User: How can an antibody fit a site where arginines, acidic side chains and nonpolar patches sit side by side? The target is a GNAT family N-acetyltransferase.

Target: MSLRADRPARRGDPVTDDDVEIVRDDEASRYRLLLGGGQAGFAKFRASPGRIIFTHTVVDPAFEGRGLGSMLARFVVEDAVRRGERIVPRCPFIAAWLRKHPGYEESIDWPGGQPATA

Starting Fv: VH: QVQLQQSGPRLVRPSQTLSLTCAISGDKIDSTLLEWSWIRQSPSRGLEWLGRTGYHFSWQDDYAVSVKSRITVNPDTSRNQFTLQLNSVTPEDTALYYCARRGHLGRFSGGGFDYWGQGTLVTVSS VL: QSALTQPASVSGSPGQSITISCTGTSSDVGGSSVFSWYQQHPDKAPKVLLYENKKRSSGVSSRFSGSKSGNTASLTISGLQAEDQADYHCSSEDDDDNEVFGGGTKLTVL

The two are predicted to dock like this:
């Protein structure tokens, strides 16, 4: 099921990409997950040249189970890769997402020891 | 209205365990929008964060390096409270202890420590 | 010693503006650039004024404003009033996600 672009999403409805905006706020050191213009979550980070550490991820529980967390994780990982940043997933949510989605290993520095790479 | 009510002993002997409780009303301890911390204050050290607990996927705890070997922060969802246990105390652990809430989204007053308990002055002395 | 450096004291006259600085280093605070500010009156718990560097907590007067540049955060109080006389603490997170507080600044209103 998808939501039409001209209808605001209701709490509990499946969410489509058309309703979701994810923006990087470098001043506040977080990616913000926006739904209908309101903040529905975020991924906190600390960044330095070539490196980004994800520390905490929060999604409003009213929207959990609707794919918002996975959308956020995909976006921040892909945005970090596009920026040439090495990813340090101290956040358990981002870490778990990365373990489920192979293909980013060359961009990851695992905290506390790395999974084997080829 | 959110309220954090502290309880626990005010005098603890060296080498014993300091145990404090923070009871929460007006919120749920397992809200994923919130984190719950213990912070202490003394004239010599100022404000010193000790540790936190929060429910994000699962219960997640972080402890200050200075006390990490001696501290546990335990949530209790059935009583809607969380505890501090600090083992092997010395007189340097004498301080005013606070529990505090941190919100993660702006509608819950943001990411600062926006609600604090009343404070418990704990003296560690023979 | 605190990983965040604040001046020990500042003073101002009623109606003036004052600014309190808070400086960390990447080695001391892990490069965190996100600060909060707290006001503490005697015998009371701290009260959050600002979070995310410049966002005011609910009910906080617009006379309180914040900014940052690199690892230095600033709290500015405009239109200084007698009740602003208090201790002011900054905080941030270090590389291990520990909260760190500055040593505090005593504001005296003359």
């Amino acid at each position: 099921m998808s939501l039409r672009a001209d209808r605001p999403a209701r709490r509990g409805d499946p969410v489509t990409d058309d309703d979701v905006e994810i923006v990087r706020d470098d001043e506040a050191s977080r990616y913000r997950l926006l739904l209908g213009g309101g903040q529905a979550g975020f991924a906190k980070f600390r960044a330095s040249p070539g490196r980004i550490i994800f520390t905490h991820t929060v999604v409003d529980p009213a929207f959990e189970g609707r794919g918002l967390g996975s959308m956020l994780a995909r976006f921040v990982v892909e945005d970090a890769v596009r920026r040439g940043e090495r990813i340090v997933p101290r956040c358990p949510f981002i870490a778990a997402w990365l373990r489920k989605h192979p293909g980013y290993e060359e961009s990851i520095d695992w905290p506390g020891g790395q999974p084997a790479t080829a | 209205q959110v309220q954090l009510q502290q309880s626990g002993p005010r005098l603890v002997r060296p080498s014993q365990t300091l145990s404090l409780t923070c009871a929460i009303s007006g919120d749920k301890i397992d809200s994923t929008l919130l984190e719950w911390s213990w912070i202490r204050q003394s004239p010599s050290r100022g404000l010193e964060w000790l540790g936190r607990t929060g429910y994000h996927f699962s219960w997640q705890d972080d402890y200050a390096v200075s006390v990490k070997s001696r501290i546990t922060v335990n949530p209790d969802t059935s009583r809607n409270q969380f505890t501090l246990q600090l083992n092997s105390v010395t007189p340097e652990d004498t301080a005013l202890y606070y529990c505090a809430r941190r919100g993660h989204l702006g509608r819950f007053s943001g990411g600062g420590f926006d609600y604090w308990g009343q404070g418990t002055l704990v003296t560690v002395s023979s | 010693q605190s990983a965040l450096t604040q001046p020990a004291s500042v003073s101002g006259s009623p109606g003036q503006s004052i600014t309190i600085s808070c400086t960390g280093t990447s080695s001391d605070v892990g490069g965190s650039s996100v600060f909060s500010w707290y006001q503490q009156h005697p015998d009371k718990a701290p009260k959050v004024l600002l979070y995310e560097n410049k966002k005011r907590s609910s009910g906080v007067s617009s006379r309180f404003s914040g900014s940052k540049s690199g690892n230095t955060a600033s709290l500015t109080i405009s239109g200084l009033q007698a009740e602003d006389q208090a201790d002011y603490h900054c905080s941030s997170e270090d590389d291990d996600d520990n909260e760190v507080f500055g040593g505090g600044t005593k504001l005296t209103v003359l």

Reply: It must pair charges and cover nonpolar surface without crowding either. All structures and outcomes here are predicted, not measured. HC and LC mark heavy and light chain residues, numbered sequentially along each chain; unprefixed residues are the target's. Each trial is compared with the baseline, the best design so far.

User: HC H56 in CDR-H2 grazes V58. Up, down or flat: how does HC H56->N affect binding?

Reply: Up, in the prediction, so it becomes the baseline. The asparagine rests against target H56 and hydrogen-bonds to the T57 backbone. Its compact amide probably suits that exposed strand better than a ring.

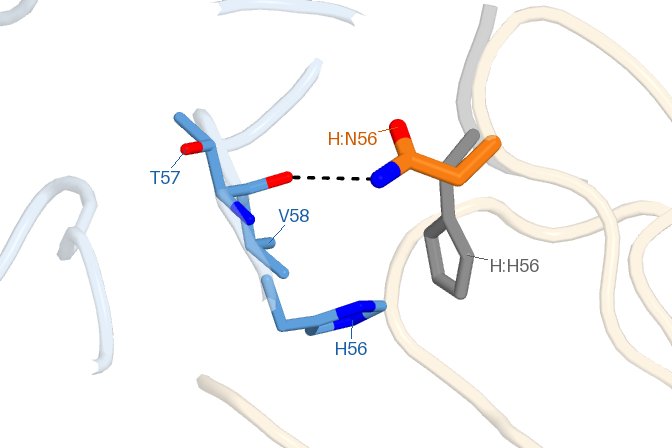
HC H56->N near target H56, T57 and V58, with the old side chain gray, the new orange and the target blue. In every panel, a dashed line is a polar contact in that particular model; the description keeps to bonds found in a majority of the models.

User: HC H104 lies against F42 and V58, and LC V34 against A28. Do HC H104->M and LC V34->L undermine the baseline?

Reply: Yes, predicted binding weakens. Both keep their partners, but LC S32 loses R46 and A47, and LC E52 its salt bridge to R30. The new shapes may displace neighbors, though neither substitution is isolated.

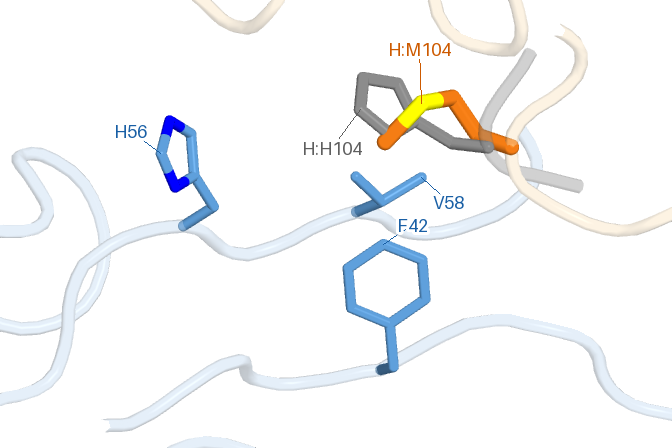
HC H104->M near target F42, H56 and V58.

User: HC N56 holds H56 and T57, HC F57 touches F93, and HC G103 has no steady partner. Tell me what HC N56->S, HC F57->S and HC G103->N do to affinity.

Reply: They lower predicted affinity sharply, leaving no reliable pose. Losing the asparagine's hydrogen bond may contribute, but the three effects cannot be separated.

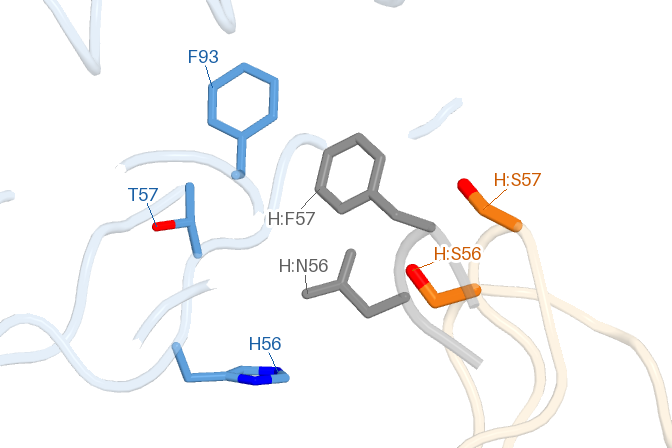
HC N56->S and HC F57->S near target H56, T57 and F93.

User: HC L105 covers Q39 through F42 and D60, LC V34 touches A28, and LC N53 bonds to the E27 backbone. LC D97 touches T55 and pairs with R46 and R90. True or false: HC L105->T, LC V34->F, LC N53->K and LC D97->E would favor binding.

Reply: False; they are predicted to disfavor it strongly, and no trustworthy pose emerges. Reshaping four contact points may be more than the interface can absorb.

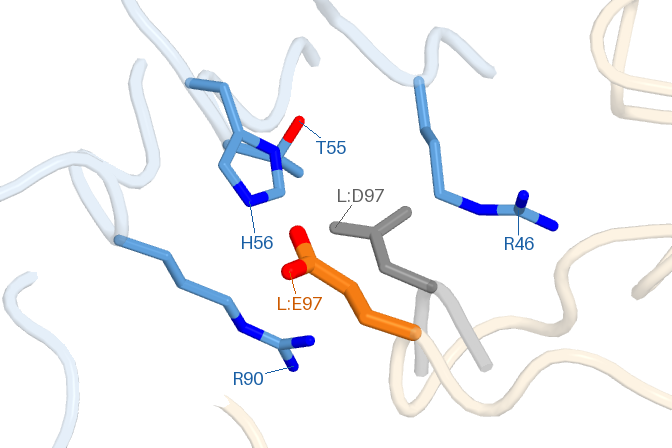
LC D97->E near target R46, T55, H56 and R90.

User: HC E35 grazes H56, HC F57 meets F93, HC H104 meets F42 and V58, and LC N53 bonds to E27. Evaluate HC E35->T, HC F57->L, HC H104->Y and LC N53->H: better, worse or equivalent?

Reply: A worse binder, as modelled. HC T35 and HC L57 find no steady partner, HC Y104 keeps only F42, and LC H53 retains E27. Among changes elsewhere, HC N56 loses its T57 bond and LC D95 gains R46. The losses seem to outweigh the gains.

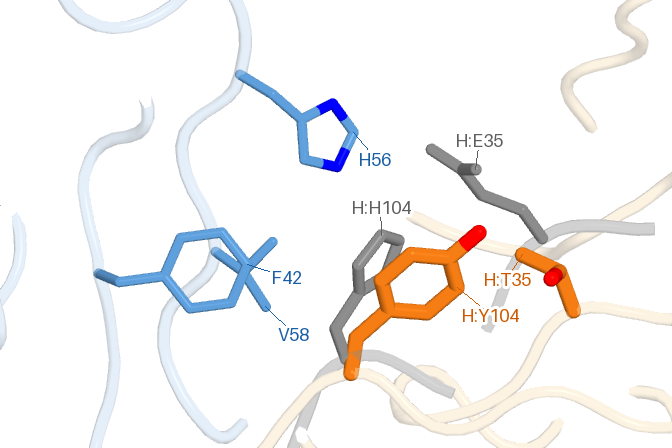
HC H104->Y and HC E35->T near target F42, H56 and V58.

User: LC D97 in CDR-L3 bridges R46 and R90 beside T55. Does LC D97->W strengthen binding?

Reply: No, predicted binding gets weaker. Tryptophan lies on T55 and H56 without either salt bridge. The pose shifts, separating HC N56 from T57 and HC F57 from F93, which suggests the ring is too bulky.

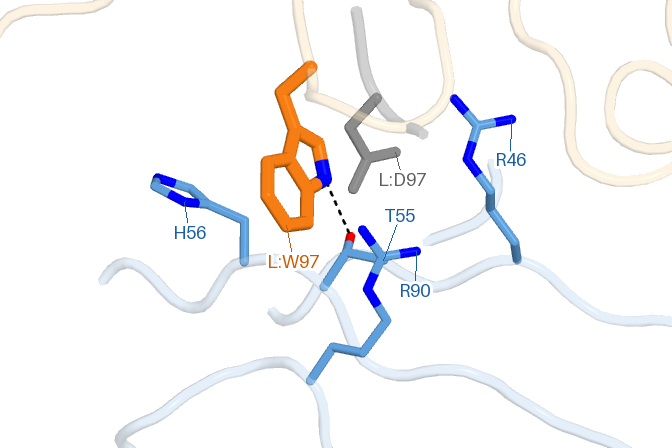
LC D97->W near target R46, T55, H56 and R90.

User: LC D28 brushes R46, and the LC D95 backbone bonds to R90. Up, down or flat for LC D28->N with LC D95->I?

Reply: Predicted binding goes up, and both join the baseline. LC N28 has no steady contact, while LC I95 keeps the backbone bond, which needs no acidic side chain. R46 gains a bond to the LC V29 backbone and leaves LC S32. Shedding two charges may help these loops settle.

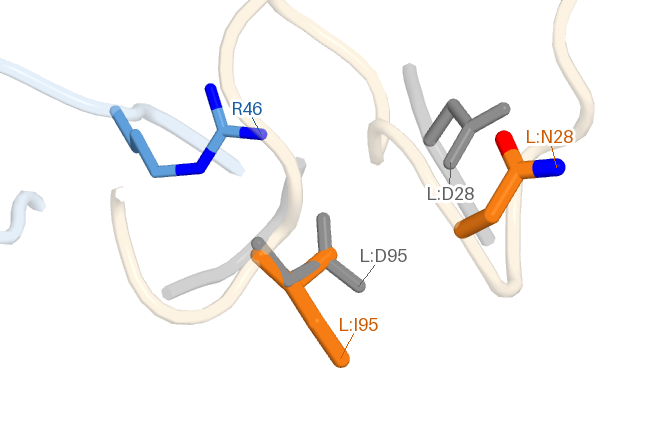
LC D95->I and LC D28->N near target R46.

User: HC E35 skims H56, and HC L105 covers Q39, G41, F42, V58 and D60. Do HC E35->L and HC L105->K undermine the baseline?

Reply: Yes, severely, by prediction, with no dependable pose. A charge on that largely nonpolar patch could be costly, but either substitution may be responsible.

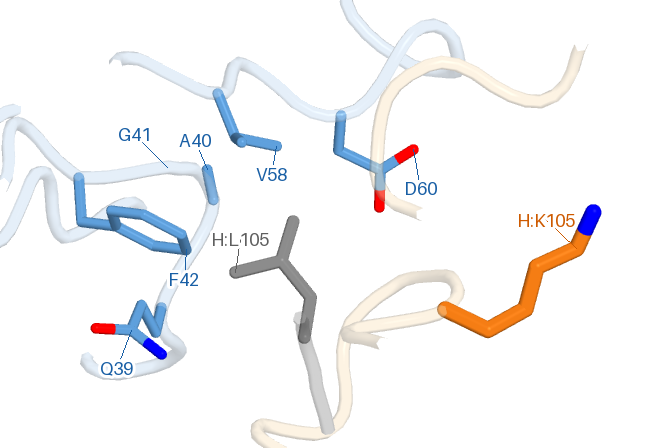
HC L105->K laid onto the earlier pose, near target Q39 through F42, V58 and D60.

User: LC S32 hydrogen-bonds with S29 and A47, and LC D96 just reaches R90. Tell me what LC S32->T and LC D96->E do to affinity.

Reply: They lower computed affinity. Threonine keeps S29 but touches A47 without the hydrogen bond, and glutamate still only grazes R90. The added methyl may misalign the hydroxyl.

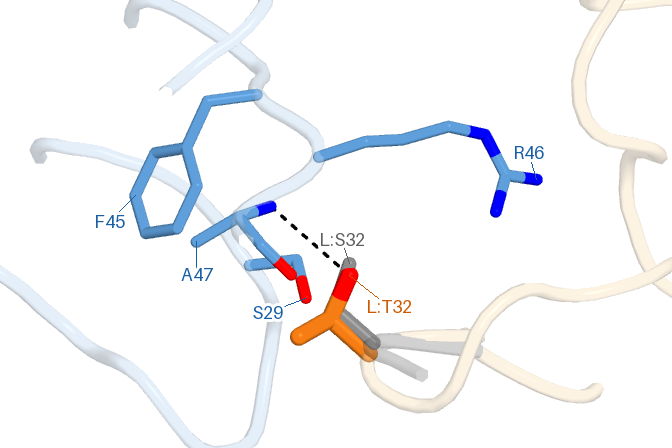
LC S32->T near target S29, F45, R46 and A47.

User: HC T32 skims V58, V59 and P61, while LC S32 bonds with S29 and A47. True or false: HC T32->F with LC S32->Y would favor binding.

Reply: False; predicted binding falls steeply. Phenylalanine rests on V59 and P61, and tyrosine trades the A47 bond for packing. HC H104 and HC L105 both lose V58, and the latter also D60, so the rings may prop CDR-H3 away.

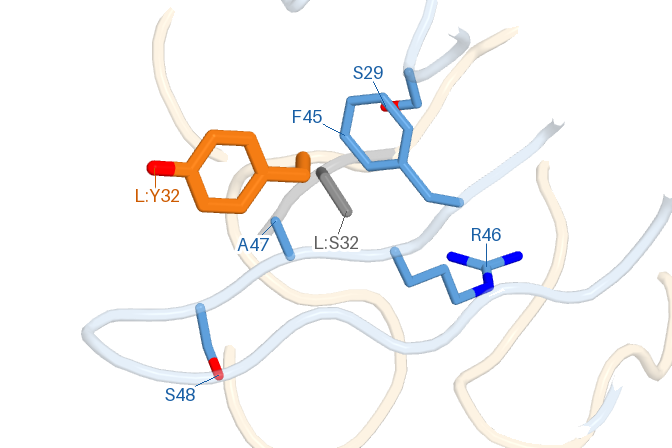
LC S32->Y near target S29 and F45 through S48.

User: HC T32 skims V58, V59 and P61, and HC E35 skims H56. LC K55 sits near like-charged R32, and LC E93 holds K44 and R46. How do HC T32->L, HC E35->H, LC K55->R and LC E93->M rate: better, worse or equivalent?

Reply: A far worse predicted binder, with no credible pose. Methionine cannot form the K44 salt bridge, one plausible cause among several.

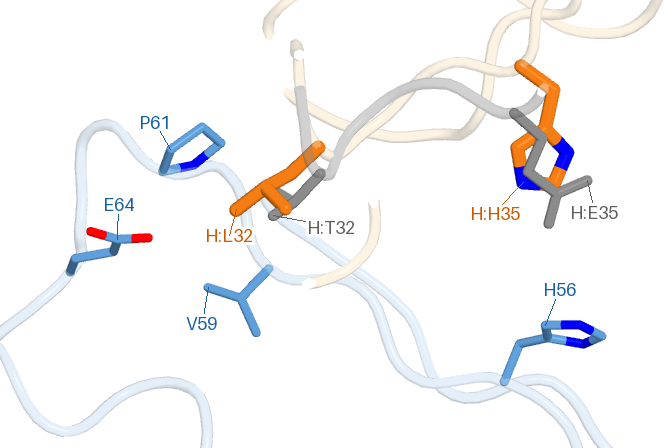
HC T32->L and HC E35->H near target H56, V59, P61 and E64.

User: LC D97 now touches T55 and pairs with R90. Does LC D97->Y strengthen binding?

Reply: No, modelled binding weakens. Tyrosine lies against R46, T55 and R90 and hydrogen-bonds to R90, but the salt bridge goes, as does LC I95's backbone bond. Aromatic packing apparently fails to repay those losses.

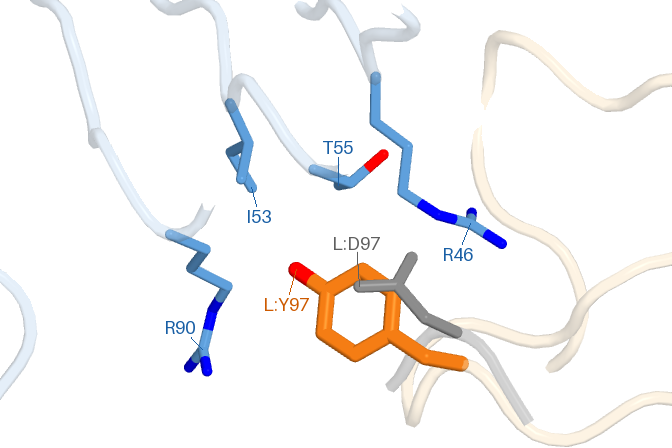
LC D97->Y near target R46, I53, T55 and R90.

User: HC F57 touches F93, HC G111 has no steady partner, and the LC V29 backbone bonds to R46. Up, down or flat for HC F57->S, HC G111->D and LC V29->F?

Reply: Up, by prediction, and all three carry forward. HC D111 forms a salt bridge with R30, HC S57 releases F93, and LC F29 only grazes R46. LC S32 loses both hydrogen bonds, while LC K68 gains one to E27. The new charge pair is a likely contributor, though it is not tested alone.

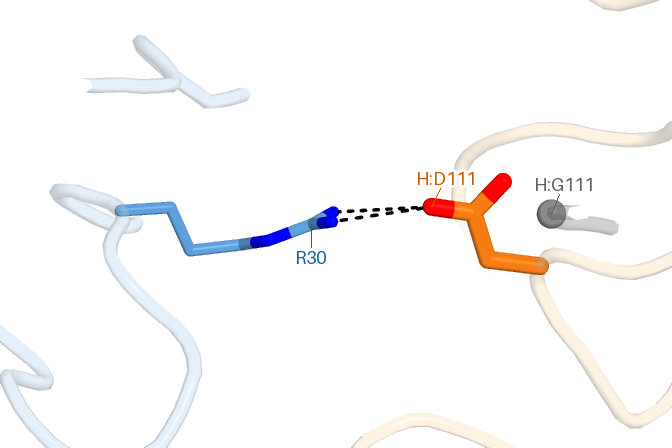
HC G111->D near target R30.

User: HC L105 lies on Q39, F42 and D60. Does HC L105->K alone undermine the baseline?

Reply: Yes, expected binding drops. Lysine makes no steady contact, probably because its charged tip prefers water to the surface around F42.

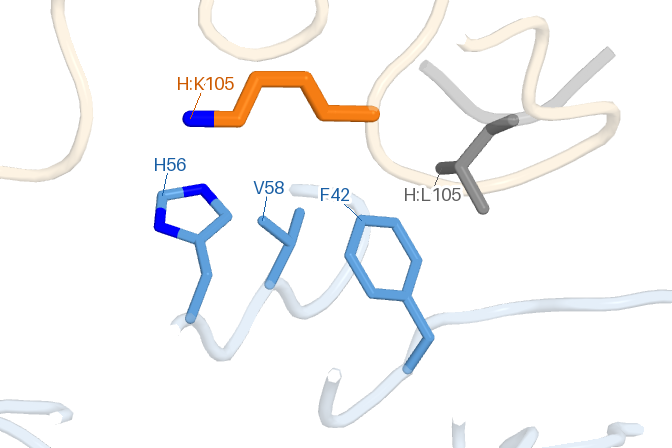
HC L105->K, with the old binder laid onto the new pose, near target F42, H56 and V58.

User: HC T32 grazes P61, and LC S57 has no steady contact. LC E93 holds K44 and R46, while LC D97 touches T55 and bridges R46 and R90. Tell me what HC T32->G, LC S57->A, LC E93->D and LC D97->N do to affinity.

Reply: They raise predicted affinity and enter the baseline. LC D93 keeps both partners, and LC N97 exchanges the salt bridges for packing and a hydrogen bond with H56. HC G32 brushes D60 and P61, and LC A57 stays unengaged. The pose shifts, bringing HC Y55 onto P61. Smaller side chains may allow a better fit, but no single substitution earns the credit.

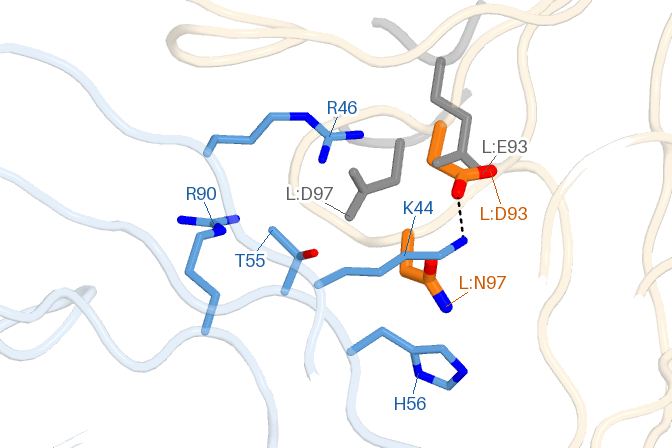
LC D97->N and LC E93->D near target K44, R46, T55, H56 and R90.

User: Which design is best overall?

Reply: That latest baseline, predicted to bind far better than the start, with a confidently modelled interface: VH: QVQLQQSGPRLVRPSQTLSLTCAISGDKIDSGLLEWSWIRQSPSRGLEWLGRTGYNSSWQDDYAVSVKSRITVNPDTSRNQFTLQLNSVTPEDTALYYCARRGHLGRFSGDGFDYWGQGTLVTVSS VL: QSALTQPASVSGSPGQSITISCTGTSSNFGGSSVFSWYQQHPDKAPKVLLYENKKRASGVSSRFSGSKSGNTASLTISGLQAEDQADYHCSSDDIDNNEVFGGGTKLTVL

It carries HC T32->G, H56->N, F57->S and G111->D, plus LC D28->N, V29->F, S57->A, E93->D, D95->I and D97->N.

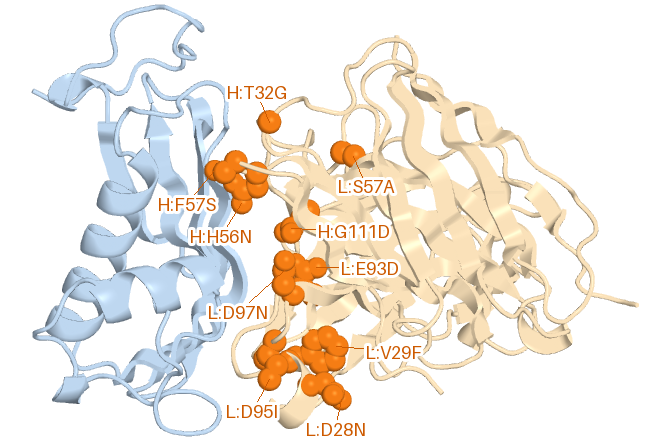
The final complex, with the target pale blue, the binder pale orange and changed side chains as orange spheres.

User: What does this target want from a binder?

Reply: The predictions favor well-placed acids: HC D111 at R30 and K44, LC E52 at R30 and R32, LC D93 at K44, and LC D96 at R90. They also favor compact hydrogen-bonding residues: HC N56 at T57, LC N97 at H56, LC N53 at E27, and LC S32 at S29 and A47. Only HC H56->N is shown to help by itself.

Packing comes from HC L33 and HC Y55 around V58 to P61, LC V34 at A28, and LC I95 at R90. Leucine is preferred over lysine at HC 105, although it is not among the final pose's main contacts.

The predictions argue against large aromatics at LC 97. Less certainly, because those substitutions come in groups, they disfavor enlarging position 32 in either chain, replacing HC H104, or removing the acid at LC 93.